# Substitutions in a nanobody against a Nocardia DUF397 protein

The starting design is a nanobody (VHH) modelled against the strands and adjoining loops of a DUF397 domain-containing protein from an unclassified Nocardia.

Target sequence: MSAPDLPRIRGWFKSSWSSETQTCVEVRLGDEVVTVRDSKFIGSAEYQPVVSVAAGQWPALLELAGRRVSGEVADSVAIAVGDDGGAVISGQGVSLVYDRGEWDAFVKGVVAGEFAFG

Starting design: QVQLQESGGGLVQAGGSLRLSCAASRSISSLLVMNWYRQPPGMQRELVATILATGGTLYADSVKGRFTISRDRARNTVYLQMNSLKPEDTGVYYCNAIADSKAAGGLEQYWGQGTQVTVSS

This is the structural model for those sequences.
């Protein structure tokens, strides 16, 4: 049994295509769960909406995002992509809305492999 | 502009049922999703159910198996059928629609004013 690749340093991160001043998709890669949030949120972090995706389902969600198509994964999370490039990520209990610039930066990061498990 | 209006809330005993309706003032072009949220007393608004324009549905774990979201395109209305209601389902229920808007240069959200649901034991 080989040692698994170590995950990136635990913490929230964003696409390298996001500017420092742009609001963005933020992701945290956990061992069992990937969490997604919106940097636009104002308020206490304990109340910030977070979409949770089982780690085993994360690659399928990234596949949808990279192809810029709408779809559902395991009846637990969905992406809806608008014609002019914005998107909604919906989870059980949370809906995150991203504008075209935010989504474009995220998709570029996805295609570049920045959000894959290591 | 599109306006959303919820109806069907009220007082119901635990174990009972209610059907909420959310009527849009006109058809929403380029719709992506319609959602039901709820805000329990003293708590943050939380997503309860989602229906995508493609027909897919998602539910919060706390309501799965008890609530059903559906859409009547002809009436520009989304419904939330709530069965086996519990006191913790009490709150103001809001309808939300998200659509792609060229005029807005991206996604635009529409919100209703809310309808009160109270579940007594």
């Amino acid at each position: 049994m080989s040692a698994p690749d170590l995950p990136r340093i635990r913490g929230w991160f964003k696409s390298s295509w996001s500017s420092e001043t742009q609001t963005c998709v933020e992701v945290r890669l956990g061992d069992e769960v990937v969490t997604v949030r919106d940097s636009k949120f104002i308020g206490s972090a304990e109340y910030q909406p977070v979409v949770s995706v089982a780690a085993g389902q994360w690659p399928a969600l990234l596949e949808l995002a990279g192809r810029r198509v709408s779809g559902e994964v395991a009846d637990s999370v969905a992406i809806a992509v608008g014609d002019d490039g914005g998107a909604v990520i919906s989870g059980q209990g949370v809906s995150l809305v991203y504008d075209r610039g935010e989504w474009d930066a995220f998709v570029k990061g996805v295609v570049a492999g920045e959000f894959a498990f290591g | 502009q599109v306006q959303l209006q919820e109806s069907g809330g009220g007082l119901v005993q635990a174990g009972g049922s209610l059907r909420l309706s959310c009527a849009a003032s006109r058809s929403i072009s380029s719709l992506l999703v319609m959602n039901w949220y709820r805000q329990p007393p003293g708590m943050q608004r939380e997503l309860v159910a989602t229906i995508l324009a493609t027909g897919g549905t998602l539910y919060a774990d706390s309501v799965k198996g008890r609530f059903t979201i559906s859409r009547d395109r002809a009436r520009n209305t989304v419904y939330l059928q709530m069965n086996s209601l519990k006191p913790e389902d009490t709150g103001v229920y809001y309808c939300n629609a998200i659509a792609d808007s060229k005029a807005a240069g991206g996604l635009e959200q529409y919100w209703g004013q809310g309808t009160q649901v109270t579940v007594s034991s």

Numbering is sequential along each chain and follows no antibody scheme. The nanobody's CDR1 places L32 on target V81 and G82, while CDR2 lays L58 across target D75–A78 and S90. In CDR3, I98 rests on target V88, L107 covers target G86, A87 and V97, and D100 hydrogen-bonds to the backbone of target D83 and D84. Framework residues Q44 and L47 extend the interface. All structures here are computed, and every binding outcome is a prediction drawn from them, not a measurement.

## L32S/D100E

In silico, L32S/D100E should sharply lower affinity relative to the starting design. The variant has no reliable pose. Serine may give up leucine's packing on target V81 and G82, and the longer glutamate may misplace the hydrogen bonds to the target backbone, but the effects cannot be separated.

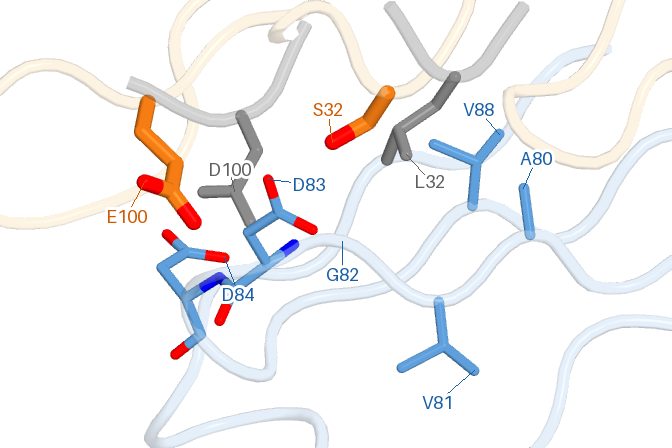
L32S/D100E near target A80–D84 and V88, with old side chains gray, new ones orange and target residues blue. Throughout, dashed lines are the polar contacts of just the one model drawn; the discussion ignores those that don't recur across predictions.

## L58F

The L58F mutant should bind far less avidly than the starting design. Leucine lies against target D75–A78 and S90, whereas phenylalanine leaves the binding mode uncertain. A rigid, flat ring may not fit where the branched chain does.

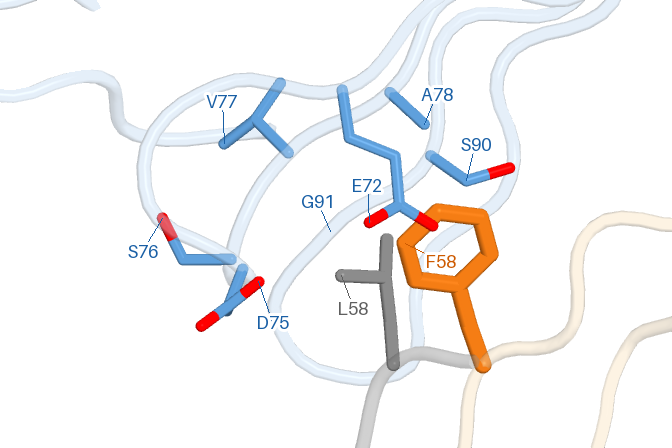
L58F beside target D75–A78 and S90.

## L58W

What L58W does, in the model, is greatly reduce binding. Again no dependable complex emerges. Both aromatics are hydrophobic, so size or shape is the likelier problem at this patch.

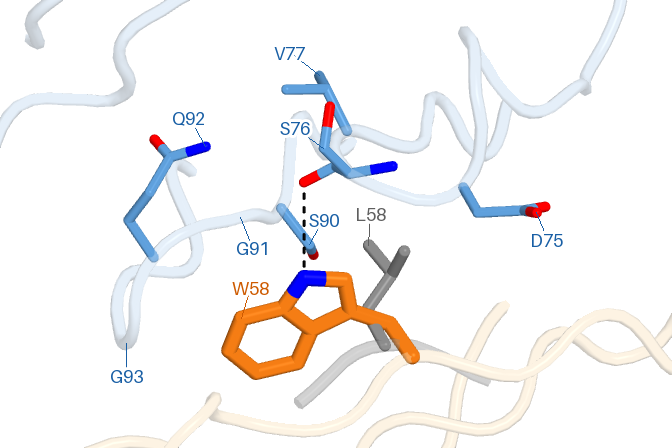
L58W beside target D75–V77 and S90–G93.

## V33W

The V33W substitution is predicted to reduce affinity severely. Valine only grazes target A80 and V88, and with tryptophan the nanobody cannot be placed reliably. Light contact apparently does not imply room for an indole ring.

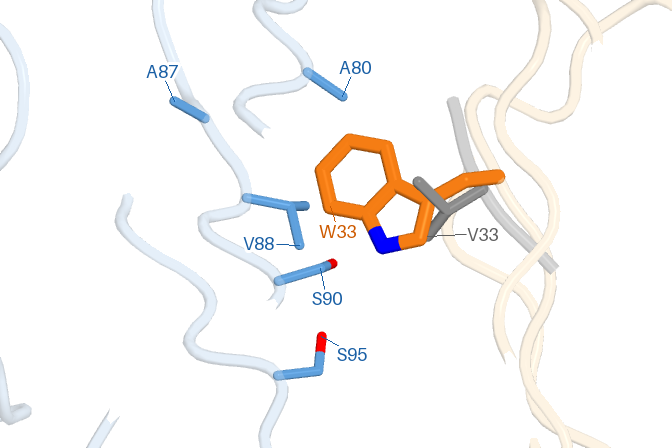
V33W laid onto the earlier design's pose, near target A80, V88 and S90.

## L107K

The L107K variant is dropped, as it is expected to bind worse. Leucine covers target G86, A87 and V97, while the lysine variant has no trustworthy placement. Burying a charge against these nonpolar residues is probably costly.

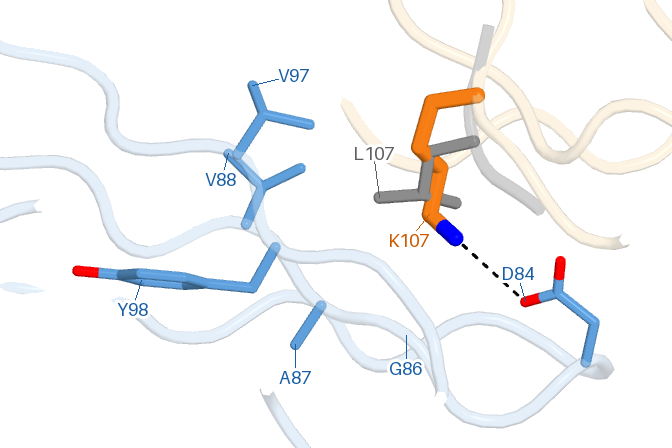
L107K near target G86, A87 and V97.

## A53R/A104L

According to the structural model, A53R/A104L increases binding to the target. Neither alanine has a steady contact. R53 now forms a salt bridge with target D83, while L104 still finds no lasting partner. Elsewhere, binder V33 gains packing on target V88 and binder L52 leaves target A78. The salt bridge is a plausible explanation, although neither substitution is tested alone. Both carry forward in the best design so far.

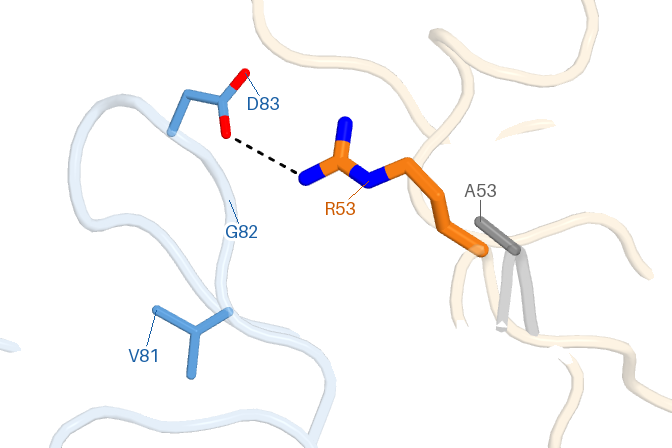
A53R near target V81, G82 and D83.

## L32I

In silico, L32I should raise affinity further. Leucine touches target A80, V81 and G82, and isoleucine keeps only A80 and G82. Meanwhile binder V33 shifts from target V88 to A80, binder L52 meets target G71, and binder L47 gains a backbone-to-backbone hydrogen bond with target G93. The β-branched side chain may let the wider interface settle better. L32I joins the best design so far.

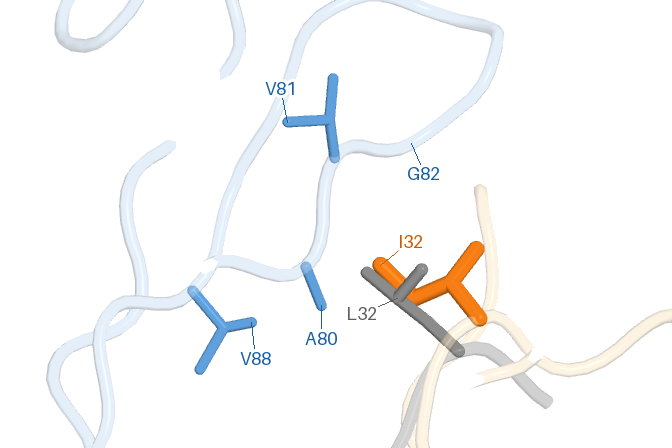
L32I near target A80–G82 and V88.

## Q109Y

The Q109Y mutant should bind far less avidly than the best design so far. Glutamine only brushes target V97, and tyrosine leaves the pose unresolved. So slight a contact does not explain the size of the loss.

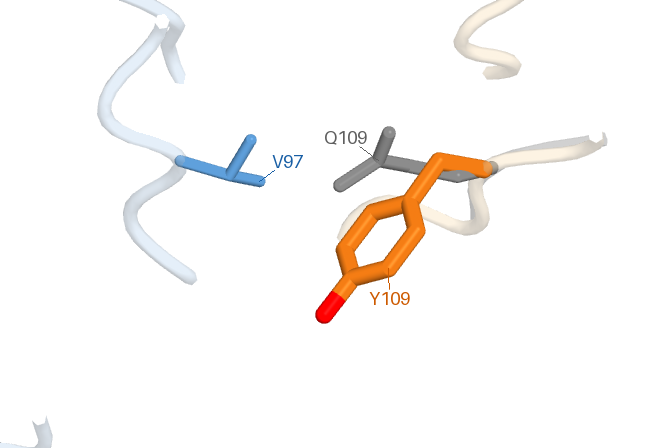
Q109Y beside target V97.

## V33Y/D100H

The computed effect of V33Y/D100H is to cut binding steeply. No convincing complex remains. Tyrosine may crowd target A80 where valine fits, in keeping with V33W, and histidine may disrupt aspartate's hydrogen bonds to the backbone of target D83 and D84. Either or both could be responsible.

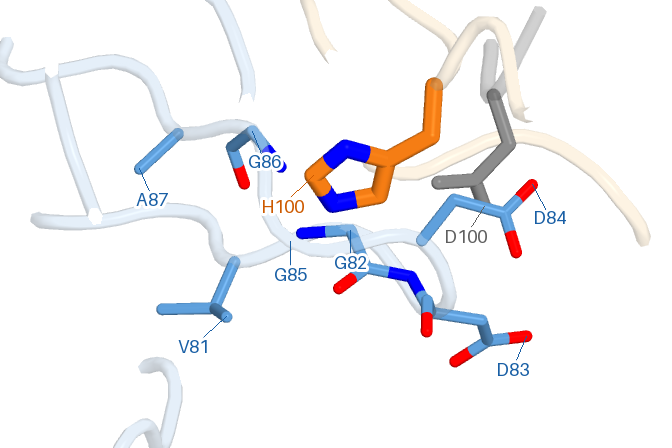
D100H laid onto the earlier design's pose, near target V81–A87.

## L107M

The L107M substitution reduces predicted affinity. Methionine covers target G86, A87 and V97 just as leucine does, so the contacts alone give no reason. Taken with L107K, it suggests that compact, branched leucine suits this surface better than a long, flexible chain.

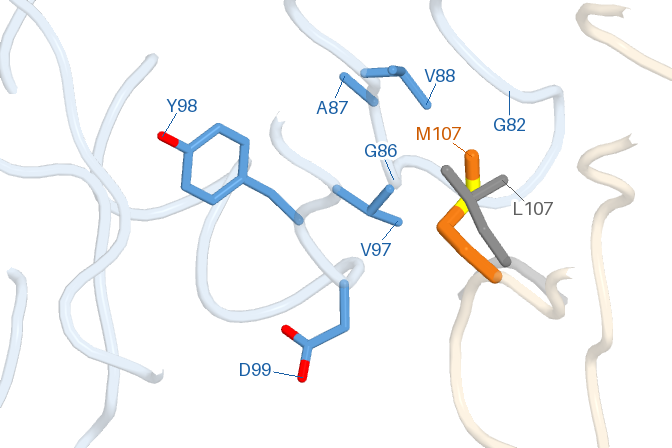
L107M near target G86–V88 and V97–D99.

## L58F with L32I/A53R/A104L in place

The L58F variant is dropped here too, with far worse predicted binding. Leucine's packing on target D75–A78 and S90 again gives way to an uncertain pose. The substitutions kept elsewhere do not appear to make room for the ring.

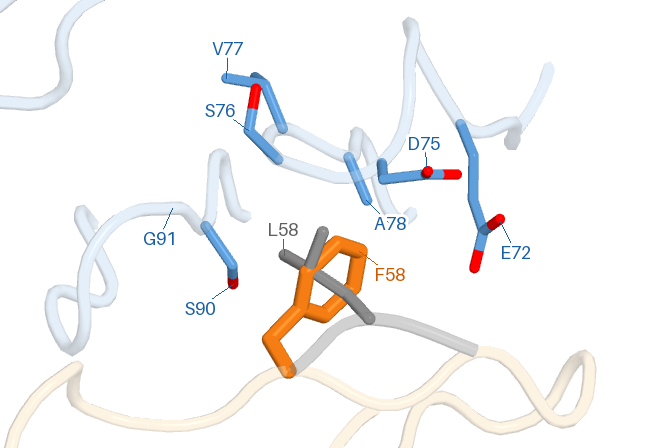
L58F near target E72, D75–A78 and S90.

## L52W

According to the structural model, L52W greatly decreases binding. Leucine sits on target G71 and A80, and the tryptophan variant has no well-defined placement. Such small residues allow a close approach to the target backbone, which a bulky ring may prevent.

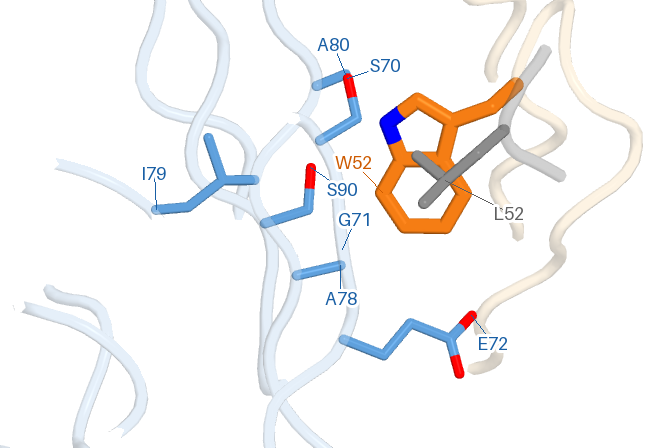
L52W near target S70–E72 and A78–A80.

## I98T/D100S

In silico, I98T/D100S should lower affinity by a wide margin. T98 still touches target V88 but brings a hydroxyl to a nonpolar contact. S100 keeps the hydrogen bond to the backbone of target D83, losing the one to D84 and the packing on G82–D84. Binder D61 and Q109 gain contacts with target Q92 and V97 respectively, and binder L58 loses target A78. Removing a negative charge beside the acidic target loop might seem helpful, but any relief appears outweighed in this pair.

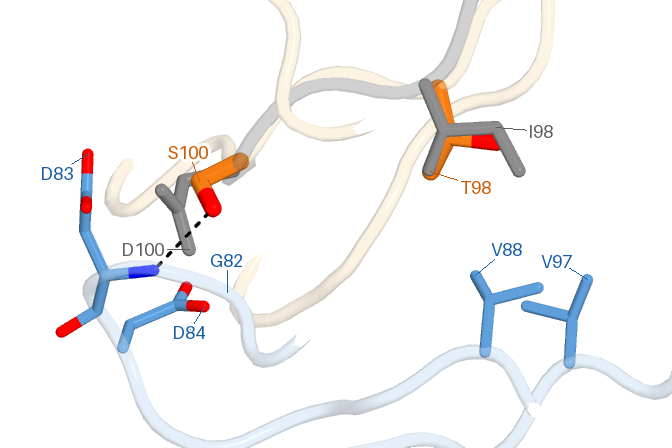
I98T/D100S near target G82–D84, V88 and V97.

## Q109D

The Q109D mutant should bind much less avidly than the best design so far. The shorter aspartate loses glutamine's faint contact with target V97, which hardly accounts for the result. Since tyrosine also fares badly, glutamine may help to hold CDR3 in shape.

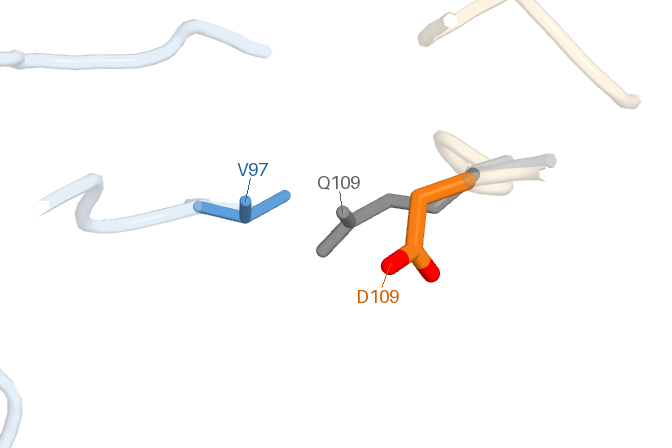
Q109D beside target V97.

## L31F

What L31F is predicted to do is boost binding. Neither leucine nor phenylalanine touches the target steadily, so the contacts offer no explanation. An indirect effect on the shape of CDR1 is possible. L31F is carried forward in the best design so far.

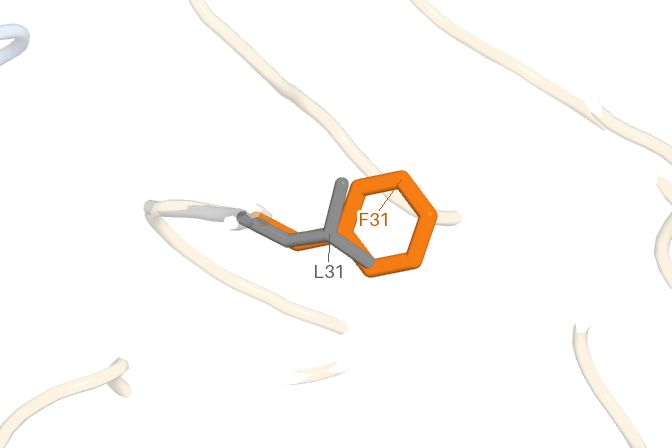
L31F, with no target residue close enough to be drawn.

## G56K

The G56K substitution strongly reduces modelled affinity. Glycine scarcely reaches target E72, whereas lysine lies against it and forms a salt bridge. However, binder V33 and L52 lose their packing on target A80 and G71 respectively, and binder Y37 loses a hydrogen bond to target S95. The new charge pair may come at the expense of the overall fit.

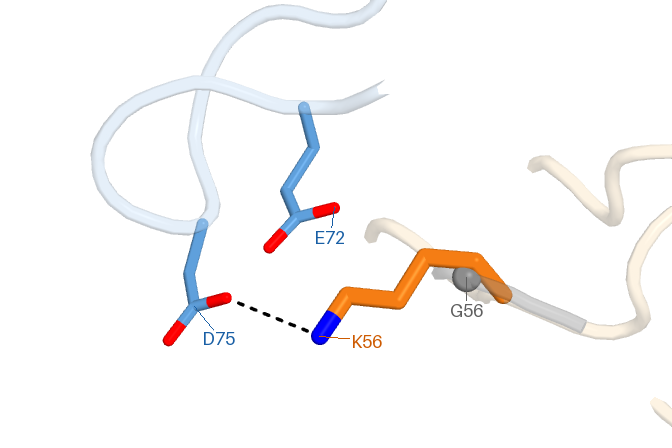
G56K near target E72 and D75.

## L52I/Y59W

The L52I/Y59W variant is set aside, as it should bind worse. I52 keeps target G71 and A80 and adds A78, while W59 loses the backbone hydrogen bond that Y59 makes to target Q92. Binder V33 moves from target A80 to V88. The hydrogen bonds from binder Y37 to target S95 and from binder L47 to target G93 also disappear.

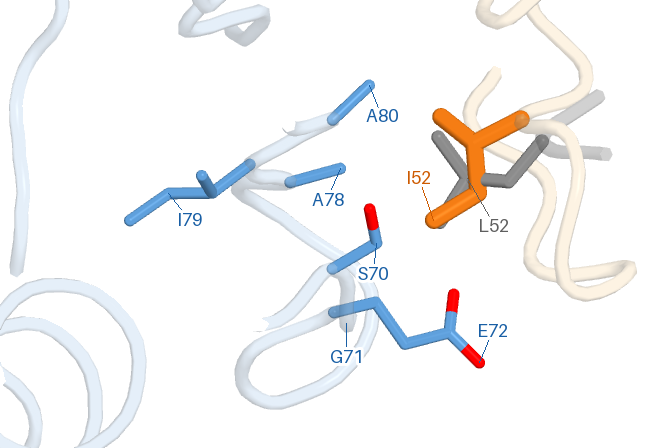
L52I of the paired variant, near target S70–E72 and A78–A80.

## L52I

According to the structural model, L52I alone also decreases binding. It reproduces the added contact with target A78, the shift of binder V33 and the lost hydrogen bonds of binder Y37 and L47, so these changes do not require Y59W. Branching closer to the backbone may nudge the framework away from the target.

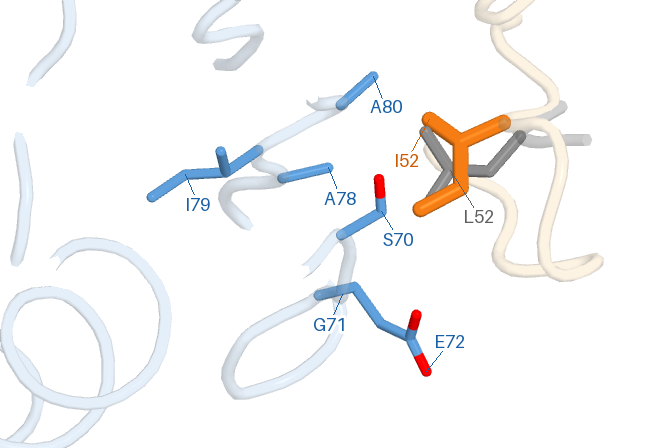
L52I near target S70–E72 and A78–A80.

## T50S/G56Y

In silico, T50S/G56Y should lower affinity drastically. Serine, like threonine, only skims target S90, and Y56 gains packing on target E72 and A78. Yet binder Y37, L52 and L58 lose contact with target S95, G71 and D75 respectively. The resemblance to G56K suggests that a large side chain at position 56 unsettles the fit, although T50S may contribute.

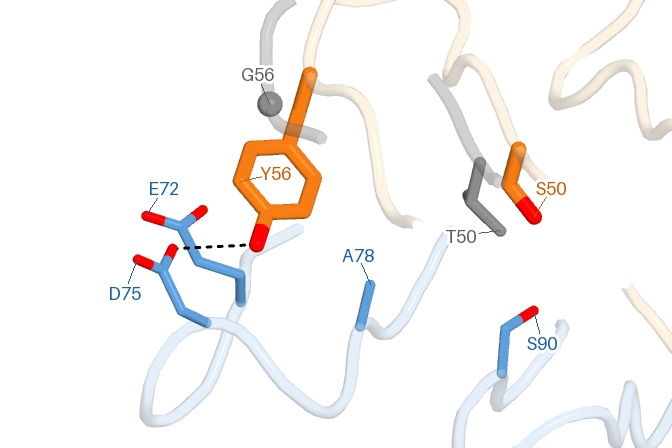
T50S/G56Y near target E72, D75, A78 and S90.

## The design with L31F/L32I/A53R/A104L

The best design overall carries L31F/L32I/A53R/A104L. It is predicted to bind far better than the start, and its interface is modelled with confidence.

Final design: QVQLQESGGGLVQAGGSLRLSCAASRSISSFIVMNWYRQPPGMQRELVATILRTGGTLYADSVKGRFTISRDRARNTVYLQMNSLKPEDTGVYYCNAIADSKALGGLEQYWGQGTQVTVSS

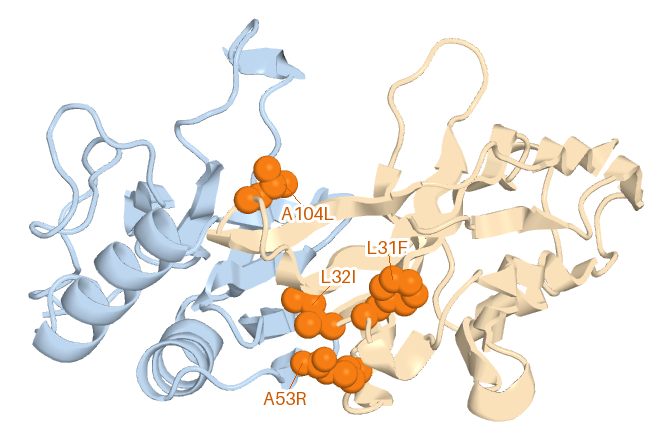
The whole final complex, with the target pale blue, the binder pale orange and side chains that differ from the start as orange spheres.

## What this target wants from a binder

The predictions favor closely fitted aliphatic side chains on the target's strands. Binder I32, V33 and L52 gather around target A80, binder L58 covers target D75–V77 and S90, binder I98 meets target V88, and binder L107 covers target G86, A87 and V97. Shape matters even between isomers, with isoleucine preferred at binder position 32 and leucine at 52.

Polar contacts surround this core. At the target's acidic D83–D84 loop, the favored design has R53 for a salt bridge and D100 for hydrogen bonds to the backbone, though neither is tested alone. Binder Y37, L47 and K64 engage target S95, G93 and D75 respectively, and binder Y59 and D61 engage target Q92. Binder F31 is favored without any steady contact.

In the binder, the predictions argue against aromatics at 33, 52 and 58, long flexible chains at 107, large replacements for G56, and tyrosine or aspartate in place of Q109. They also disfavor gaining a local contact at the cost of the framework's hydrogen bonds to the target.